The binder, a nanobody, covered a surface of a DUF861 domain-containing protein from Alphaproteobacteria built mostly of strands, where aromatic and aliphatic side chains lay among acidic ones.

Target sequence: MTETRLDYERDGTTYVGEWAADVGAWRVHYDEWEFCHVLEGVCELTPDGGAPQRYTAGDSFVIEPGFSGVWRVVEPMRKRFVVRIG

Starting binder, the first lead: QVQLQESGGGLVQAGGSLRLSCAKSGRGFIVLRMGWFRQAPGKEREFVAAITWLSGRANYADSVKGRFTILRDKGMNTAYLQMNSLEPEDTAVYYCAALLLPPRTHVVETFWGQGTQVTVSS

Co-folded model of the target and the binder:
């Protein structure tokens, strides 16, 4: 289960909000740029062909356009995000 | 699965009014923007109106300004297009379009309705 709340939009291209998810894992492919700041919980992002990258509360990271891999929620998590489309 | 449920079209005499609606289904998808495009036989599809979901700001094609009003109901995930002072030139298939944010990724997608015929007789 996931939840998304949007707080801000600019020019139809930049969205800011908060996202939460329960434990789970799924494949992702990003055409967008996304900044993430973890508020609670634990996640691991595993690029195709690479090692898991683990993030916990207080960590920030960027998902660059073209990323393909697995998004794993290890402990129920919450993050703030900025996504840029285009 | 996302669906856009369209309704409200039909046949109306010139000068009349119709109200189109477009309801988004699909749990977890967040509406960013909804609107309508239209296509008359032998013509290219053209923009009609759109509304930004968070702010409620509306945009209109020049050809419909003052006659059409787009509104949204955030609780029902539904957009409405009130079409007043209809003219025969408004005859077209009207397509709802929604820009949505999926629940598991933030890869924005555009979804289209099946289309609703609007026919304005003289």
């Amino acid at each position: 289960m996931t939840e998304t709340r949007l707080d801000y939009e600019r020019d139809g291209t930049t969205y800011v909000g908060e996202w939460a998810a329960d434990v789970g894992a799924w494949r992702v492919h990003y055409d967008e740029w996304e900044f993430c700041h973890v508020l609670e919980g634990v996640c691991e992002l595993t690029p195709d062909g690479g090692a898991p990258q683990r993030y916990t509360a207080g960590d920030s990271f960027v998902i660059e356009p073209g990323f393909s891999g697995v998004w794993r929620v290890v402990e129920p998590m919450r993050k703030r995000f900025v996504v840029r489309i285009g | 699965q996302v669906q856009l449920q369209e309704s409200g079209g039909g046949l109306v005499q010139a000068g009349g009014s119709l109200r189109l609606s477009c309801a988004k289904s699909g749990r977890g998808f967040i509406v960013l923007r909804m609107g309508w495009f239209r296509q008359a036989p032998g013509k290219e599809r053209e923009f009609v109106a759109a509304i930004t979901w968070l702010s409620g700001r509306a945009n209109y094609a020049d050809s419909v300004k003052g006659r059409f009003t787009i509104l949204r109901d955030k609780g029902m995930n539904t957009a409405y297009l009130q079409m007043n002072s209809l003219e025969p030139e408004d005859t077209a298939v009207y397509y709802c379009a929604a820009l949505l944010l999926p629940p598991r990724t933030h890869v924005v997608e555009t979804f289209w309705g099946q289309g609703t015929q609007v026919t304005v007789s003289s």

All structures and binding effects here were computed predictions, with no experimental measurement behind them. Numbering ran sequentially along each chain, without an antibody scheme, and all edits were to the binder.

## Design 1

Leu54Ile changed a CDR2 residue lying against target Tyr8, and Pro103Met a CDR3 residue whose backbone hydrogen-bonded to target Thr2 and Trp19. Carrying both, the binder was predicted to bind worse than the current lead. No reliable pose emerged to implicate either edit, and both were dropped.

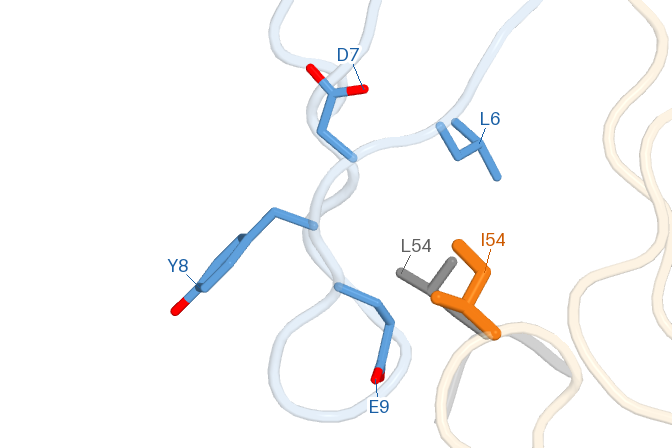
Leu54Ile overlaid on the earlier pose near target Leu6 to Glu9, with the old side chain gray, the new one orange and target residues blue. Throughout, dashed lines are the polar contacts of just the one model drawn; the text follows the consensus of the predictions, so the two can differ.

## Design 2

Ile30Met and Leu32Phe changed CDR1, where Ile30 touched target Thr4 and Leu6, and Leu32 touched target Tyr15. Predicted binding was worse than the current lead's, so neither was kept. The binder's placement was too uncertain to show why.

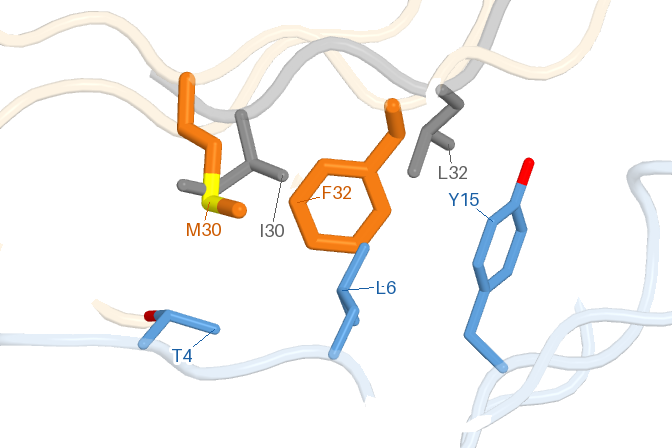
Ile30Met and Leu32Phe near target Thr4, Leu6 and Tyr15.

## Design 3

Leu54Met replaced the leucine on target Tyr8, and Val107Thr a CDR3 valine on target Tyr30 and Glu32. In this variant, predicted recognition of the target was better, and it became the current lead. Met54 spread across target Leu6, Asp7, Tyr8, Glu9 and Tyr15, while Thr107 hydrogen-bonded to target Glu32. Methionine's flexible reach and threonine's hydroxyl could each have helped.

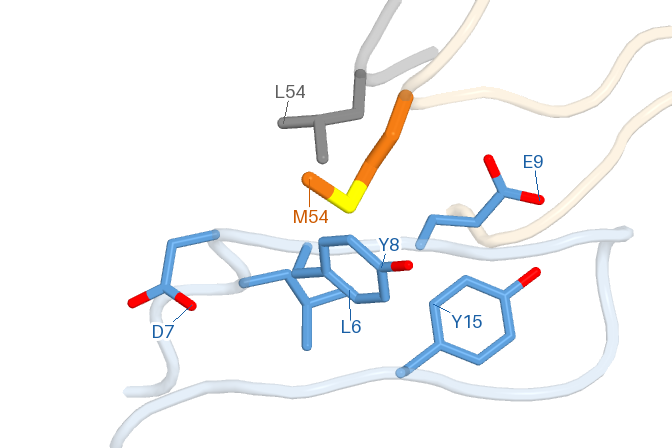
Leu54Met near target Leu6 to Glu9 and Tyr15.

## Design 4

Thr52Ile changed a CDR2 residue resting on target Glu9. Carrying it, the binder was predicted to bind better than the current lead, and the edit stayed. Ile52 kept that contact and reached target Gly12, probably because a larger nonpolar side chain could cover the backbone that glycine leaves exposed.

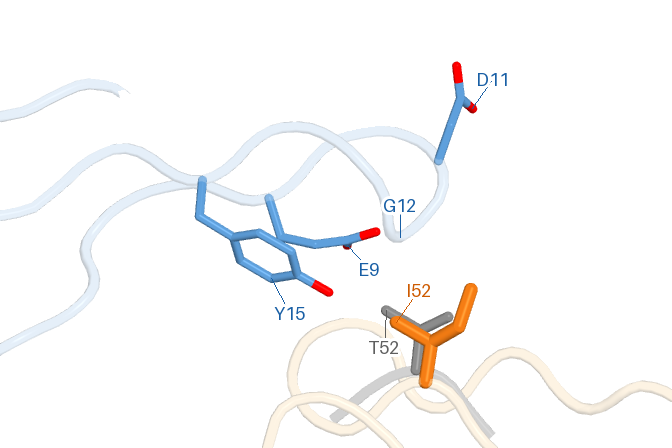
Thr52Ile near target Glu9, Asp11, Gly12 and Tyr15.

## Design 5

His106Thr replaced a CDR3 histidine that nestled against target Trp19, Glu34 and Phe81 and hydrogen-bonded to Glu34. Computed binding was worse than the current lead's, and histidine stayed. Thr106 hydrogen-bonded to target Glu34 and Lys79 but no longer packed against Glu34, suggesting that polar bonds could not replace the ring's bulk.

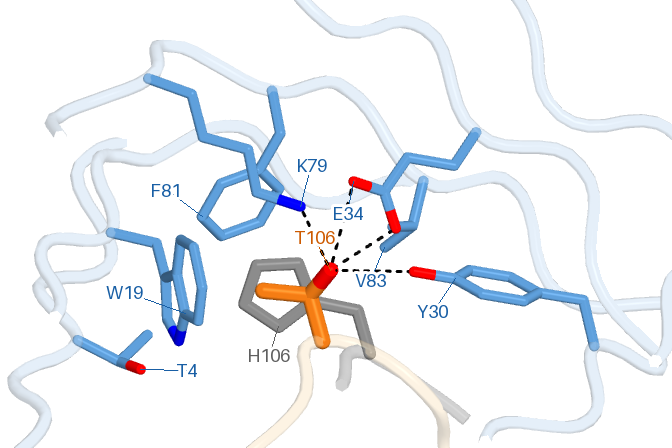
His106Thr near target Trp19, Glu34, Lys79 and Phe81.

## Design 6

Leu32Tyr enlarged the CDR1 residue touching target Tyr15. In this variant, predicted recognition was far poorer, and it was set aside. Tyr32 additionally reached target Leu6 and Ile85, but binder Met54 left target Tyr15 and binder Pro103 lost its backbone hydrogen bonds. The ring may have crowded the interface.

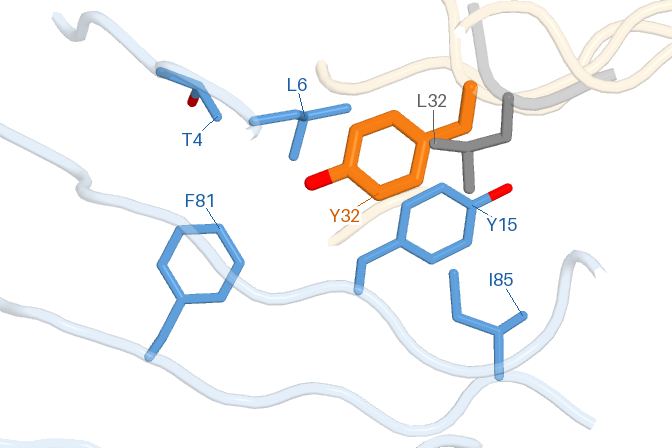
Leu32Tyr near target Leu6, Tyr15 and Ile85.

## Design 7

Pro103Trp replaced the proline whose backbone bonded to target Thr2 and Trp19. Carrying it, the binder was predicted to bind far worse than the current lead, and proline remained. The backbone now bonded to target Thr4 and Trp19, while binder His106 stopped packing against target Glu34. The bulky indole, which found no packing partner, perhaps displaced the loop.

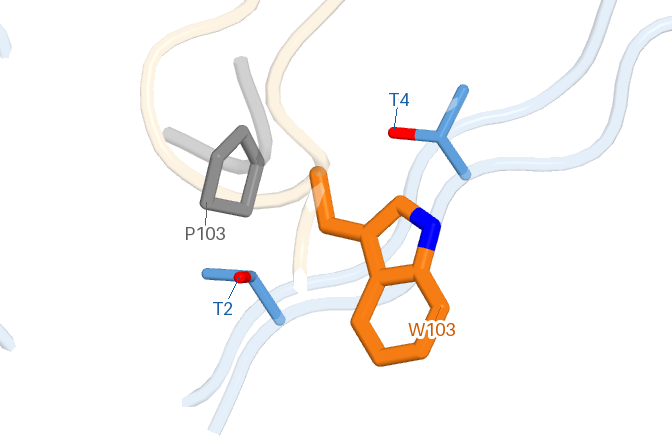
Pro103Trp near target Thr2 and Thr4.

## Design 8

Ile30Phe changed the residue on target Thr4 and Leu6, and Thr107Val reverted one that now lay against target His29 and Tyr30. Predicted binding was far worse than the current lead's, and both were discarded. Phe30 made no consistent contact, Val107 touched target Tyr30 and Glu32, and binder Thr105 left target Val28. Either the lost CDR1 packing or the missing hydroxyl could have been responsible.

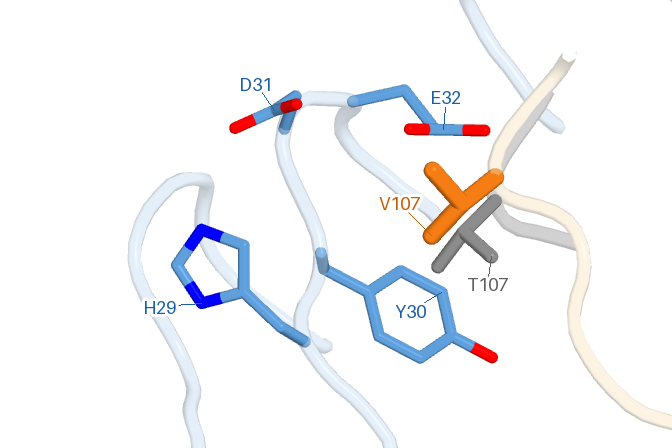
Thr107Val near target His29 to Glu32.

## Design 9

Pro103Val again replaced the proline bonded to target Thr2 and Trp19. In this variant, predicted recognition was better, making it the current lead. Val103 bonded through its backbone to target Thr4 and Trp19, as tryptophan had, but also packed against Thr4. Binder Arg104 switched its backbone bond from target Trp26 to Trp19, and binder Thr105 gained one to target Tyr30. A compact, branched side chain probably fitted beside the strand where an indole could not.

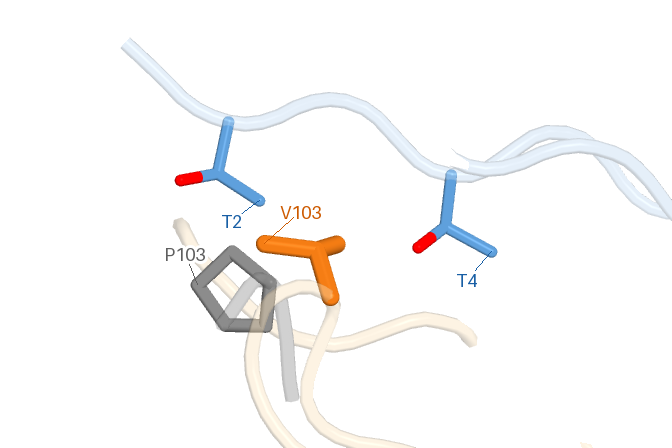
Pro103Val near target Thr2 and Thr4.

## Design 10

His106Thr was tried with the histidine now packed against and hydrogen-bonded to target Thr4, alongside its earlier contacts. Carrying the edit, the binder was predicted to bind far worse than the current lead, which stood. Thr106 bonded to target Tyr30, Glu34 and Lys79 but lost Thr4, apparently being too short to span the site.

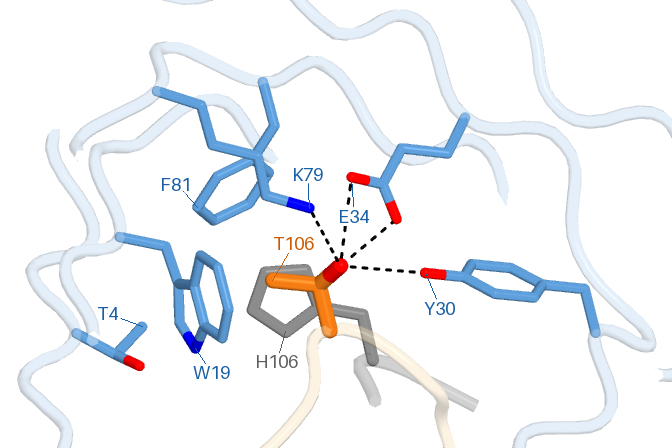
His106Thr near target Thr4, Tyr30, Glu34 and Lys79.

## Design 11

Arg104Glu reversed the charge of a CDR3 residue that lay against target Thr2 and Trp26, its backbone bonded to Trp19. Computed binding was worse than the current lead's, so arginine stayed. Glu104 kept the packing and hydrogen-bonded to target Trp26, but the Trp19 bond disappeared, as did binder His106's packing against target Glu34. The loop may have shifted.

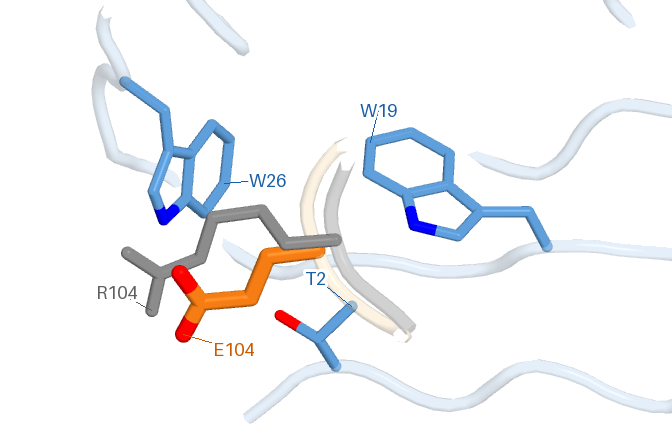
Arg104Glu near target Thr2, Trp19 and Trp26.

## Design 12

Leu32Met changed the residue on target Tyr15, and Ser55Thr a CDR2 residue grazing target Glu9. In this variant, predicted recognition was far poorer, and neither edit was retained. Thr55 still only grazed Glu9, while Met32 added target Ile85. Binder Met54 lost target Tyr15, as it had with Tyr32, hinting at crowding, though the edits were not separated.

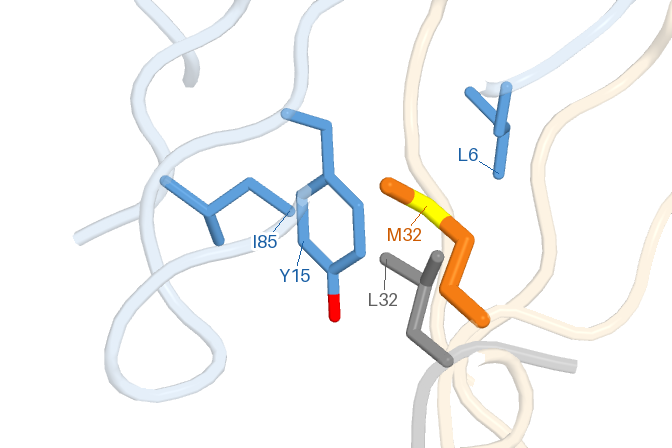
Leu32Met near target Leu6, Tyr15 and Ile85.

## Design 13

Arg104Tyr replaced the arginine contacting target Thr2, Trp19 and Trp26. Carrying it, the binder was predicted to bind far worse than the current lead, and it was dropped. Tyr104 kept the packing but, like glutamate, lost the Trp19 bond and loosened binder His106 from target Glu34. Since this neutral residue fared worse than the acidic one, charge alone seemed an unlikely explanation.

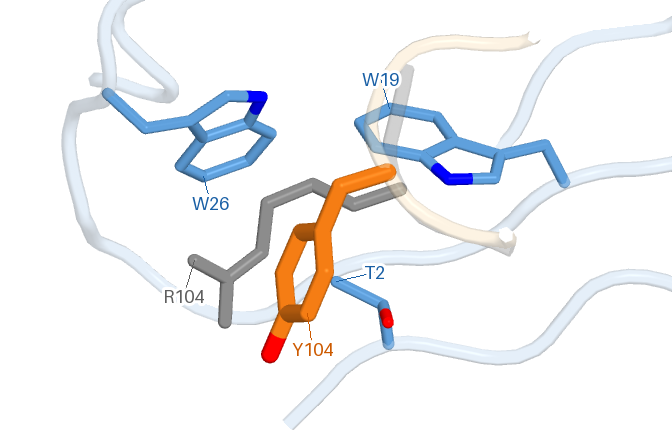
Arg104Tyr near target Thr2, Trp19 and Trp26.

## Design 14

Met54Leu shortened the residue spanning target Leu6 to Glu9 and Tyr15, while Arg104Glu again replaced the arginine on target Thr2 and Trp26. Predicted binding was far worse than the current lead's, and both were discarded. Leu54 lost target Leu6 and Tyr15, and Glu104 touched only target Thr2. The drop exceeded that of Arg104Glu alone, suggesting that methionine's reach mattered.

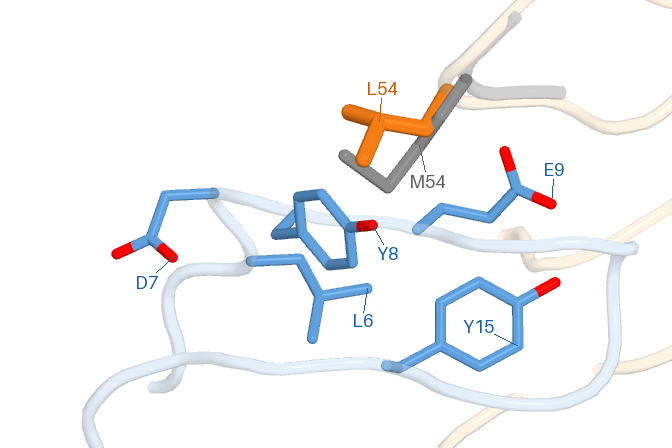
Met54Leu near target Leu6 to Glu9 and Tyr15.

## Design 15

Leu32Val trimmed the residue on target Tyr15, and Leu101Met changed a CDR3 residue on target Leu6. In this variant, predicted recognition was better, and it became the current lead. Val32 kept Tyr15, while Met101 only brushed target Leu6 and Val83. Binder His106 gained packing against target Val83 and a backbone bond to target Tyr30, though its neighbors lost some contacts. CDR3 may have settled more snugly, but neither edit could be credited alone.

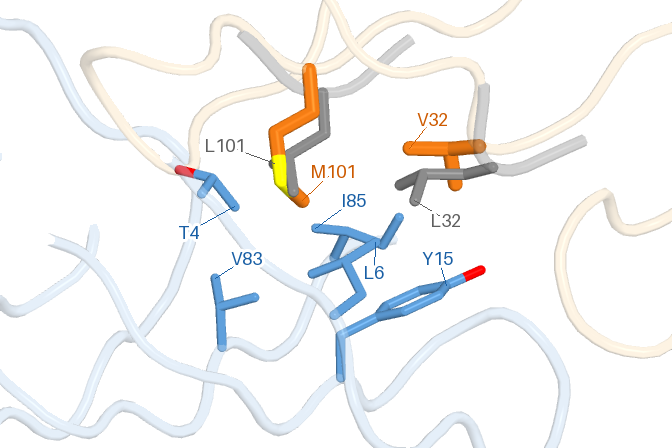
Leu32Val and Leu101Met near target Leu6, Tyr15 and Val83.

## Design 16

His106Thr was revisited, with the histidine contacting target Thr4, Trp19, Tyr30, Glu34, Phe81 and Val83. Carrying it, the binder was predicted to bind far worse than the current lead, so histidine stayed. Thr106 again bonded to target Glu34 and Lys79 but lost Thr4, Tyr30 and Val83, probably leaving the site underfilled.

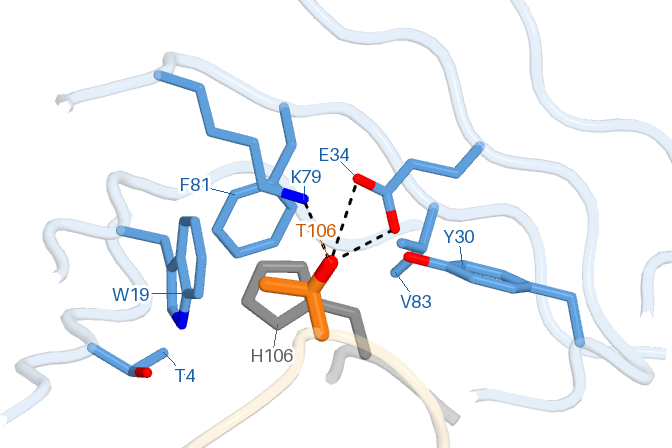
His106Thr near target Thr4, Tyr30, Glu34, Lys79 and Val83.

## Design 17

Thr105Phe replaced a CDR3 threonine on target Val28 and Tyr30, and His106Tyr the histidine bonded to target Thr4 and Glu34. Computed binding was far worse than the current lead's, and neither was kept. The adjacent large rings may not have fitted, but no dependable pose was available to check.

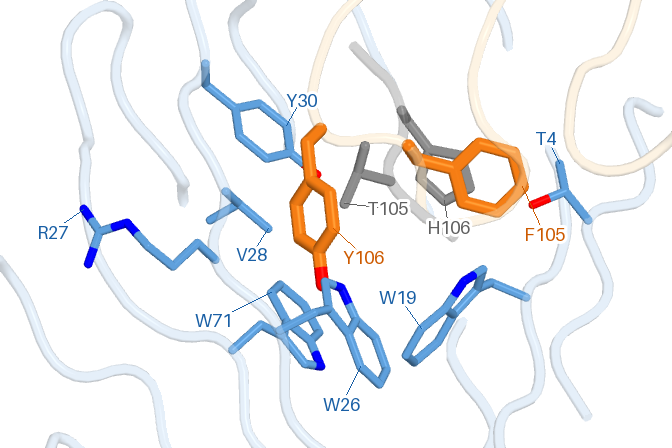
Thr105Phe and His106Tyr overlaid on the earlier pose near target Trp19, Val28 and Tyr30.

## Design 18

Ile52Ser shrank the residue covering target Glu9 and Gly12. In this variant, predicted recognition was far poorer, and isoleucine stayed. The binder could not be placed with confidence, but the outcome fitted the preference for nonpolar bulk suggested by Thr52Ile.

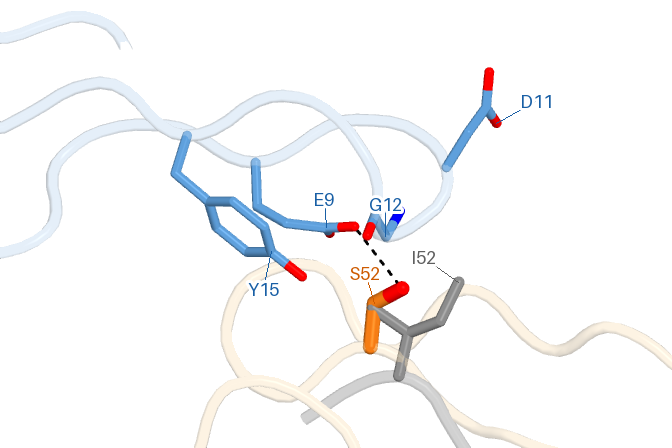
Ile52Ser near target Glu9, Asp11, Gly12 and Tyr15.

## Design 19

Met54Phe replaced the methionine spanning target Leu6 to Glu9 and Tyr15. Carrying it, the binder was predicted to bind much like the current lead, which was retained. Phe54 lost target Tyr15 but covered the rest, so a broad hydrophobic ring apparently served about as well.

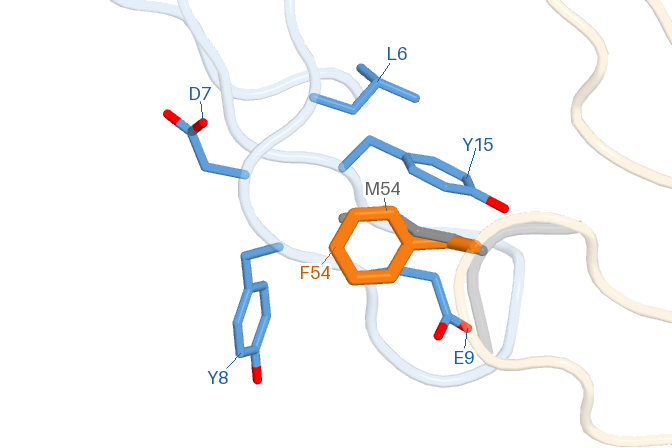
Met54Phe near target Leu6 to Glu9 and Tyr15.

## The final binder

Design 15 was the best overall, carrying Leu32Val, Thr52Ile, Leu54Met, Leu101Met, Pro103Val and Val107Thr. Its interface was modelled with confidence, and its predicted binding was far better than the starting binder's.

Final sequence: QVQLQESGGGLVQAGGSLRLSCAKSGRGFIVVRMGWFRQAPGKEREFVAAIIWMSGRANYADSVKGRFTILRDKGMNTAYLQMNSLEPEDTAVYYCAALLMPVRTHTVETFWGQGTQVTVSS

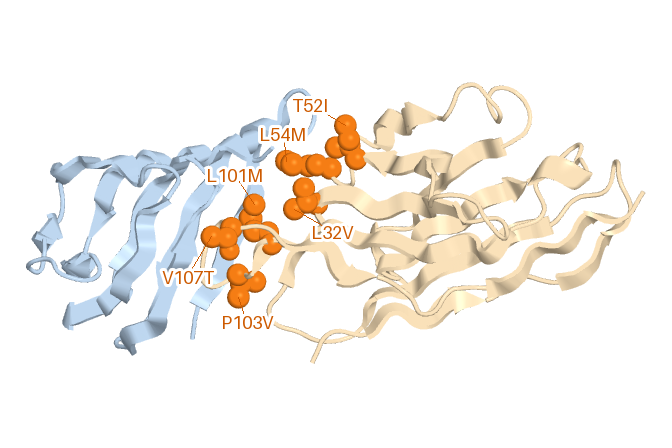
The final complex, with the target pale blue, the binder pale orange and side chains that differ from the start as orange spheres.

## What the target wanted

In CDR3, the predictions favored histidine at binder position 106, packed among target Trp19, Phe81 and Val83 and hydrogen-bonded to Thr4 and Glu34. They also favored compact valine at 103 and arginine at 104, both with backbone bonds to target Trp19. Binder Thr105, Thr107 and Val108 extended the interface over target Val28, Tyr30, Glu32 and Ile85.

In CDR2, they favored nonpolar bulk: isoleucine at 52 over target Glu9 and Gly12, and methionine or phenylalanine at 54 along target Leu6 to Glu9. In CDR1, modest aliphatic side chains seemed to suit positions 30 and 32, against target Thr4, Leu6 and Tyr15, although most of that evidence came from paired edits.

The clearest residues to avoid were tyrosine at 32, serine at 52, tryptophan at 103, glutamate or tyrosine at 104, and threonine at 106. Extra contacts at an edited residue did not ensure better predicted binding when other parts of the binder lost theirs.